# Designing an antibody against acyl carrier protein

Target, bacterial acyl carrier protein: MSDIASRVKAIIVDKLGVSESEVTSEASFTNDLGADSLDTVELIMEFEKEFDIQIPDDQAENIATVDQAVKYIESSKA

Starting antibody Fv, numbered sequentially along each chain: VH: QVQLVQSGAEVKKPGESVKVSCKASGYTINIYSLHWVRQAPGQGLEWMGWILAYYRLKQYNEKFKGRVTITADKSTSTAYMELSSLRSEDTAVYYCARRSFRLDYWGQGTTVTVSS VL: DIQMTQSPSSLSASVGDRVTITCKASQNVNNRVAWYQQKPGKAPKLLISSPTYLQSGVPSRFSGSGSGTDFTLTISSLQPEDFATYFCQQRKTYPYTFGQGTKVEIK

Modelled complex:
């Protein structure tokens, strides 16, 4: 698991209050992890803060799974 | 430390409006959603709505059908809840609460009494 | 609206007792349930979210379980400071709704 993936997972576990085993690469924030629309907005803000990046609203709309978040952040750091 | 301090008790007549303030300290008010929850005497809790001012987002409980307005002023670090066309059943304690994924900090409550 | 029904409405218990409070949702709310403690004249205090995640600073004698429609708050060994009213809340579907409360009184 990459450093980015580990840090994304840690945020999700802490903020959504889910177990580490529930946070799979394919997990959907809303369908699998119980996030509502406010949770997803807050998660994007947490990712921006943790990784010191900006996620434009139109890109944030495409981030619905753990893997999509990790891939976006990885591409932003490259 | 995070604190939410609300305005004092209000006594109102039916048909009037009330505006309750919630002053935040220890954090930046506009980047966390702020919720309003009320509790009628001897009753449970009722969610009224939230504001996330950074994104200019709001959500209201449809029960109040446009009678409730929630606002925030970053410059004074204060949020407001205004409830119009008051009825006796609006008598309650009104709480503000900060959300960071969870309602982790609550104001002390503001008692609003609606009587003729 | 999703109704959250708590059982029992009230109970009397002694210090050291194991206390169990249940909350039933009228529809599936997944894991989007939280538990709050409220003492007279005070604001609610968050204890548990999602529905097993213990809030920082909350004693480990509190635990939550459940998913879907049936949720439980357990206090393994009741302490004097635990006499209060407890509420569950669902946060899956607007409007967010609370259970009617369970009052825990000293015997």
């Amino acid at each position: 698991m990459s450093d980015i993936a580990s840090r994304v997972k840690a945020i999700i576990v802490d903020k959504l209050g889910v177990s580490e085993s529930e946070v799979t690469s394919e997990a959907s924030f809303t369908n699998d992890l119980g996030a509502d629309s406010l949770d997803t907005v807050e998660l994007i803000m947490e990712f921006e803060k943790e990784f010191d990046i900006q996620i434009p609203d139109d890109q944030a709309e495409n981030i619905a799974t753990v893997d999509q978040a990790v891939k976006y952040i990885e591409s932003s750091k490259a | 430390q995070v604190q939410l301090v609300q305005s004092g008790a209000e006594v109102k007549k039916p048909g009037e409006s009330v505006k309750v303030s919630c002053k935040a300290s220890g954090y930046t008010i506009n980047i966390y959603s702020l919720h309003w929850v009320r509790q009628a005497p001897g009753q449970g809790l009722e969610w009224m709505g939230w504001i996330l001012a950074y994104y200019r987002l709001k959500q209201y409980n449809e029960k109040f059908k446009g009678r409730v307005t929630i606002t925030a002023d970053k410059s004074t670090s204060t949020a407001y809840m205004e409830l119009s066309s008051l009825r006796s059943e609006d008598t309650a304690v009104y709480y503000c609460a900060r959300r960071s994924f969870r309602l982790d900090y609550w104001g002390q409550g503001t008692t609003v009494t609606v009587s003729s | 609206d999703i109704q959250m029904t708590q059982s029992p409405s009230s109970l009397s218990a002694s210090v050291g007792d194991r206390v169990t409070i249940t909350c039933k949702a009228s529809q599936n709310v997944n894991n989007r349930v939280a538990w709050y403690q409220q003492k007279p004249g005070k604001a609610p205090k968050l204890l548990i979210s999602s529905p097993t995640y213990l809030q920082s600073g909350v004693p480990s004698r509190f635990s939550g379980s459940g998913s879907g429609t049936d949720f439980t708050l357990t206090i393994s060994s009741l302490q004097p400071e635990d006499f209060a009213t407890y509420f569950c809340q669902q946060r899956k579907t607007y409007p967010y709704t609370f259970g009617q409360g369970t009052k825990v009184e000293i015997k």

Every structure and outcome here came from computation, not from experiment.

## 1. Heavy-chain Y55 and R102, light-chain Y94

We begin with three substitutions: heavy-chain Y to R at position 55 and R to H at 102, and light-chain Y to L at 94. Y55 had rested on target V41 and M45, R102 had hydrogen-bonded to target D14's backbone, and Y94 had grazed target S37 and L38.

This mutant was predicted to associate more readily than the start and became the baseline. R55 formed salt bridges with target E48 and D57, while H102 and L94 held no steady contact. Charge pairing plausibly helped, though the substitutions were not tested separately.

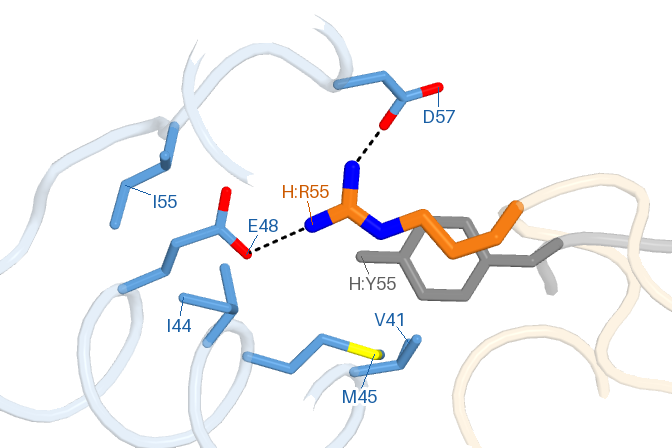
Heavy-chain Y to R at 55, old side chain gray and new orange, with target residues including M45, E48 and D57 in blue. Only one of the repeated predictions is pictured each time, with dashes for its possible hydrogen bonds; the text follows the consensus of the predictions, so the two can differ.

## 2. Heavy-chain R99

Next came R to K at position 99, in CDR-H3, where arginine had bridged target D36, D39 and E42 and touched L38.

The predicted effect on binding was strongly unfavorable. Lysine kept only L38 and E42. Arginine's broad guanidinium group probably reaches several carboxylates more easily.

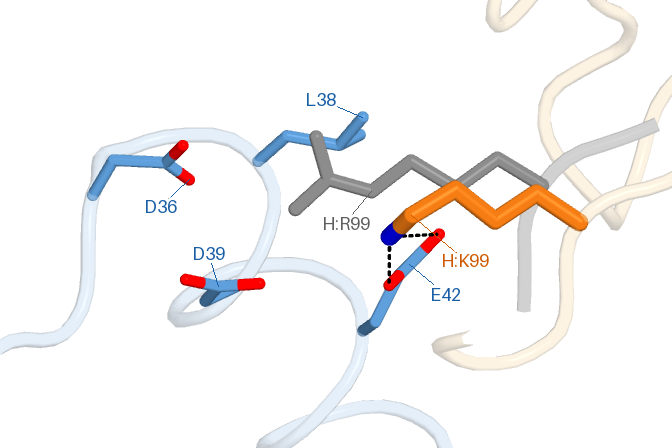
Heavy-chain R to K at 99, with target D36, L38, D39 and E42.

## 3. Light-chain Y96

In CDR-L3, tyrosine had hydrogen-bonded to target D36. The substitution was Y to K at position 96.

The computed outcome was a decline in binding. Lysine did form a salt bridge with D36, so charge apparently could not replace tyrosine's shape and hydrogen bond.

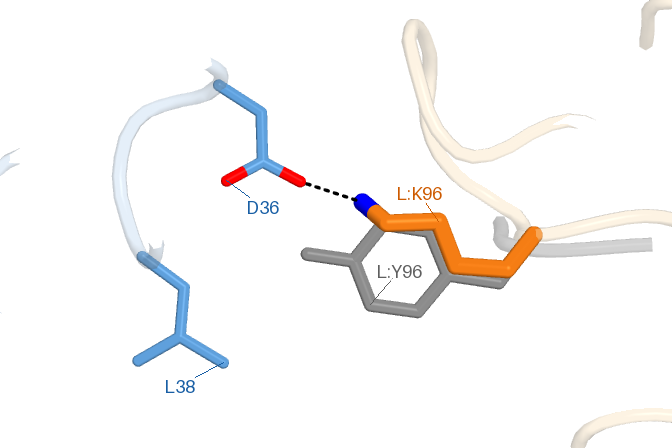
Light-chain Y to K at 96, with target D36 and L38.

## 4. Light-chain Y96

What about Y to F at position 96, removing the hydroxyl that bonded to target D36?

The predicted verdict was worsened binding. Phenylalanine only brushed D36. Together with the lysine result, this suggested that ring and hydroxyl both mattered.

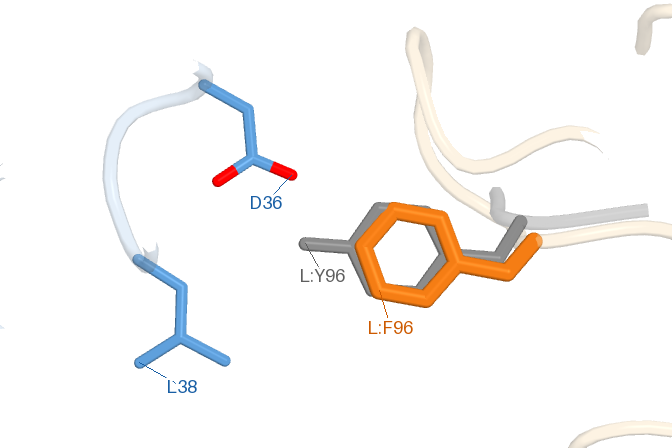
Light-chain Y to F at 96, with target D36 and L38.

## 5. Heavy-chain R55

Back in CDR-H2, R to E at position 55 reversed the charge paired with target E48 and D57.

This mutant was expected to bind less tightly than the baseline. Glutamate found no steady partner, probably repelled by those acids, and neighboring heavy-chain Y54 lost target M45.

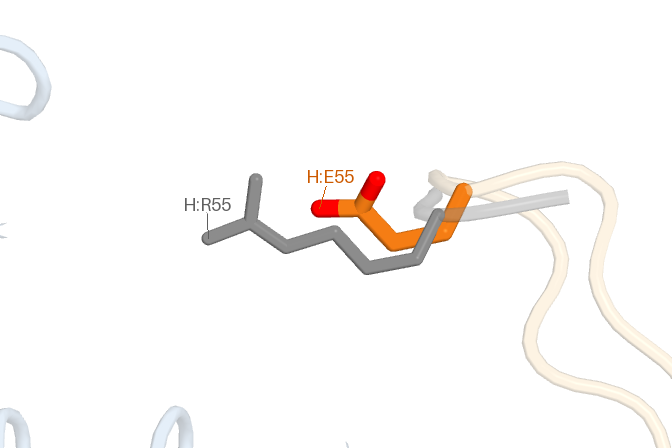
Heavy-chain R to E at 55, the old binder overlaid on the new pose, with no target residue close enough to draw.

## 6. Heavy-chain S33 and Y54, light-chain Y96

Here we had heavy-chain S to R at position 33 and Y to F at 54, plus light-chain Y to R at 96. The old residues had contacted target L38, M45 and D36, respectively.

Predicted binding fell far short of the baseline. The mutant could not be placed confidently on the target, leaving no reliable contacts to explain why.

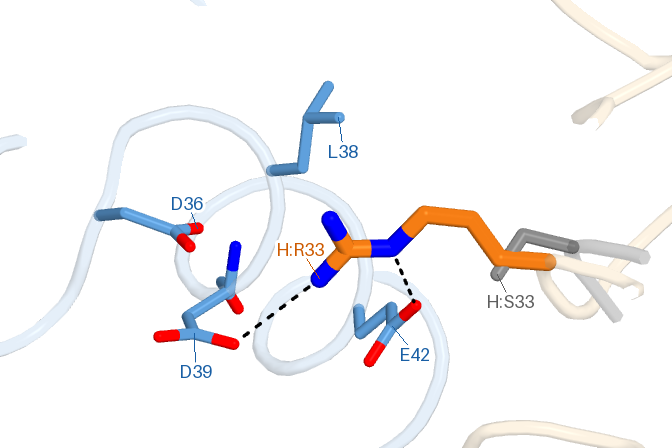
Heavy-chain S to R at 33, with target D36, L38, D39 and E42.

## 7. Heavy-chain F101

Now consider F to N at position 101. This CDR-H3 ring had nestled against target K15, L16, D39, E42, L43 and E46, with its backbone hydrogen-bonded to E42.

The mutant was predicted to associate far less readily. Asparagine touched only target K15 and D14's backbone. It was probably too small and polar to fill the ring's place between helices.

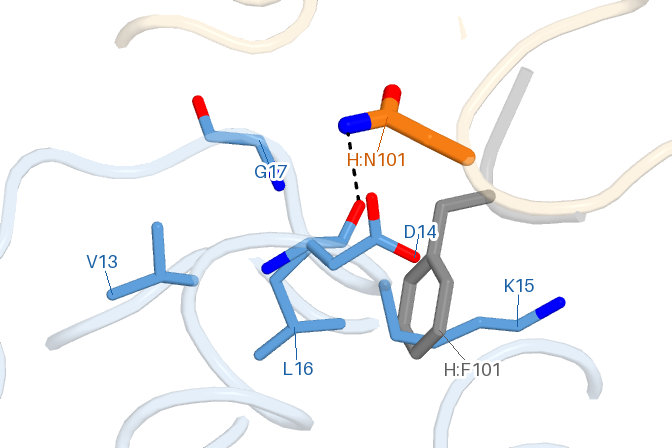
Heavy-chain F to N at 101, the old binder overlaid on the new pose, with target V13 through G17.

## 8. Light-chain Y53

In CDR-L2 came Y to R at position 53, where tyrosine was only skimming target D14.

The modelled effect on binding was favorable, making this the baseline. Arginine hydrogen-bonded to the backbones of target V13 and D14 and lay against G17. Its long side chain likely suited the exposed carbonyls at this helix end.

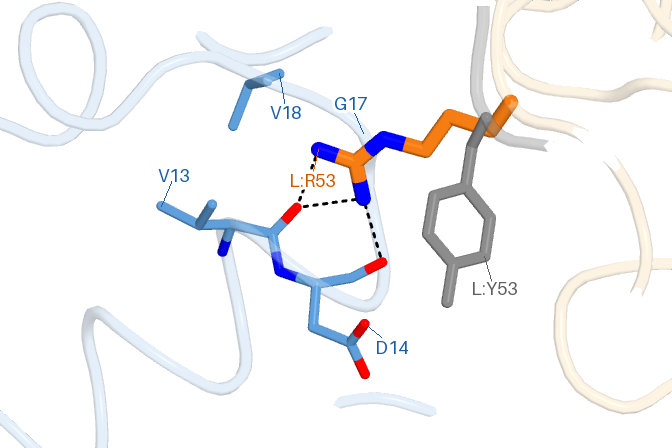
Light-chain Y to R at 53, with target V13, D14, G17 and V18.

## 9. Heavy-chain F101

F to L at position 101 put another hydrophobic residue where the ring had met target L16, L43 and their neighbors.

The predicted outcome was a steep decline. Leucine touched only target D14 and K15, and heavy-chain R99 lost its bridge to target D36. As with asparagine, the ring's size and flat shape seemed to be missed.

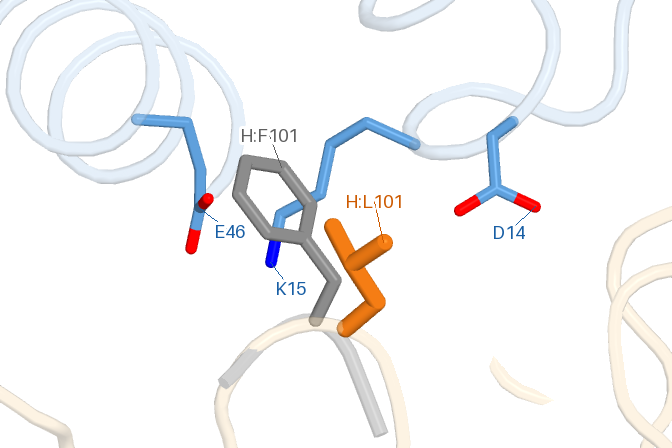
Heavy-chain F to L at 101, the old binder overlaid on the new pose, with target D14, K15 and E46.

## 10. Heavy-chain I31, R99 and S100

This mutant combined I to E at position 31, R to K at 99 and S to L at 100. I31 and S100 had grazed target M45 and E42, respectively, while R99 had bridged the acidic cluster.

The computed verdict was weaker binding. E31 and L100 made only glancing contact, and K99 bridged target D39 and E42 but missed D36. That echoed the earlier lysine, although the effects could not be separated here.

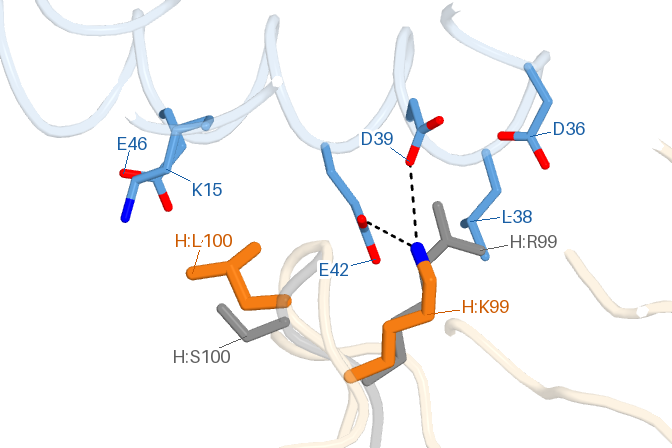
Heavy-chain R to K at 99 and S to L at 100, with target K15, D36, D39, E42 and E46.

## 11. Light-chain R32

Take R to E at position 32, in CDR-L1. Arginine had bridged target D39, bonded to L16's backbone and leaned on G34.

This mutant was expected to bind far less tightly. Glutamate merely brushed target A35. It cannot donate that hydrogen bond, and D39 probably repelled it.

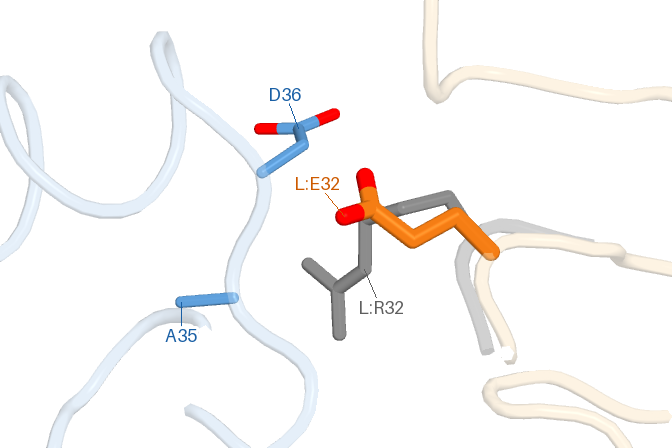
Light-chain R to E at 32, the old binder overlaid on the new pose, with target A35 and D36.

## 12. Heavy-chain R55

Then came R to P at position 55, where arginine had engaged target E48, D57 and the backbone of I55.

In the prediction, this mutant badly underperformed the baseline. Proline made no steady contact, and heavy-chain Y54 and L57 lost target M45 and V41. Like glutamate, it lacked positive charge, and it may also have distorted the loop.

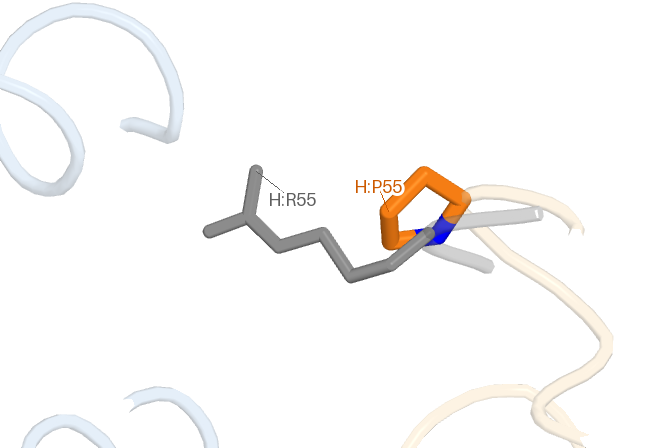
Heavy-chain R to P at 55, the old binder overlaid on the new pose, with no target residue near enough to draw.

## 13. Heavy-chain S100, light-chain N31 and R91

Heavy-chain S to A at position 100 came with light-chain N to L at 31 and R to N at 91. S100 had grazed target E42, N31 had bonded to the backbones of target L16 and G17, and R91 had bridged target D39.

Association was predicted to be far weaker. A100 still grazed E42, but the hydrogen bonds and salt bridge vanished. Either loss could have contributed.

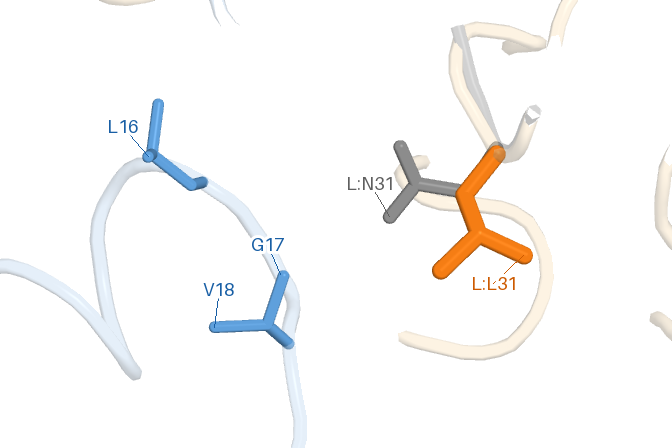
Light-chain N to L at 31, with target L16, G17 and V18.

## 14. Heavy-chain H35, light-chain N31 and R91

Now we had heavy-chain H to M at position 35, with light-chain N to Q at 31 and R to K at 91. H35 had skimmed target L38, N31 had held the target's L16 and G17 backbone, and R91 had paired with target D39.

The predicted effect was unfavorable. M35 still skimmed L38, while Q31 and K91 lost their predecessors' bonds despite similar chemistry. Exact geometry probably mattered, though no substitution was isolated.

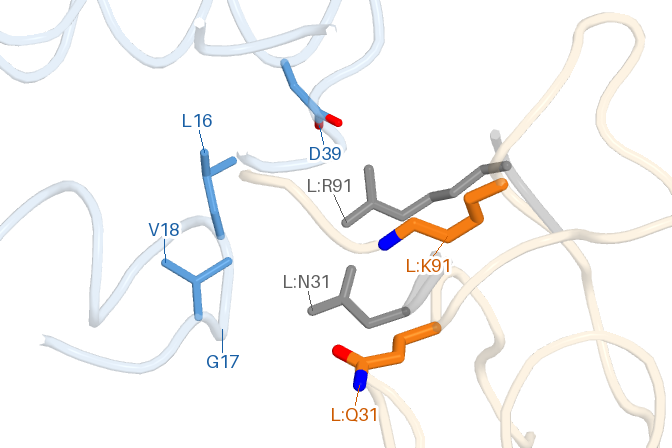
Light-chain N to Q at 31 and R to K at 91, with target L16, G17, V18 and D39.

## 15. Light-chain N30

In CDR-L1, N to F at position 30 replaced a residue that had only brushed target G34.

The computed outcome was an improvement, and the substitution was kept. Phenylalanine settled against target N31 and G34, while light-chain K92 gained contacts with target G34 and A35. Glycine's missing side chain likely left room for the ring.

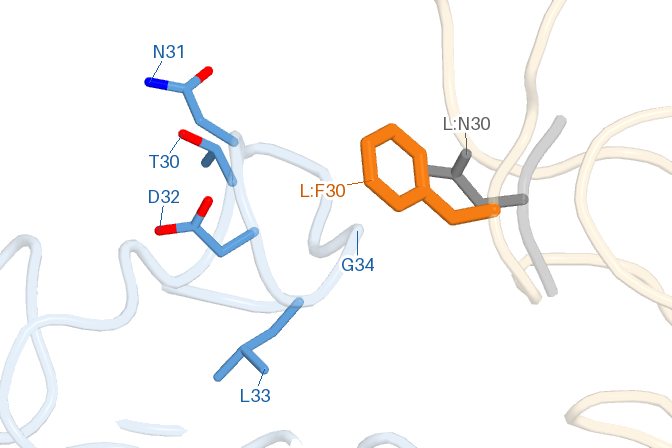
Light-chain N to F at 30, with target T30 through G34.

## What this target wants

That mutant was the best overall, with a confidently modelled interface and far better predicted binding than the start. It carried heavy-chain R55 and H102 and light-chain F30, R53 and L94.

Final design: VH: QVQLVQSGAEVKKPGESVKVSCKASGYTINIYSLHWVRQAPGQGLEWMGWILAYRRLKQYNEKFKGRVTITADKSTSTAYMELSSLRSEDTAVYYCARRSFHLDYWGQGTTVTVSS VL: DIQMTQSPSSLSASVGDRVTITCKASQNVFNRVAWYQQKPGKAPKLLISSPTRLQSGVPSRFSGSGSGTDFTLTISSLQPEDFATYFCQQRKTLPYTFGQGTKVEIK

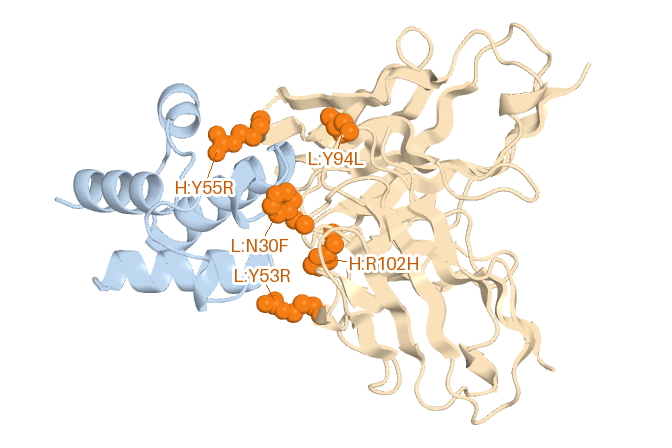
The final complex, target pale blue and binder pale orange, with side chains that differ from the start as orange spheres.

So what did the predictions favor? First, arginines facing acids: heavy-chain R99 at target D36, D39 and E42, heavy-chain R55 at target E48 and D57, and light-chain R32 at target D39. Second, aromatics: heavy-chain F101 against target L16 and L43, light-chain F30 over target G34, and light-chain Y96 with its hydroxyl on target D36. Third, hydrogen-bond donors for the target backbone from V13 to G17, supplied by light-chain R53 and, on less direct evidence, N31.

They disfavored glutamate facing the target's acids, proline at heavy-chain 55 and smaller residues at heavy-chain 101. Even conservative swaps, R to K at heavy-chain 99 and Y to F at light-chain 96, weakened predicted binding.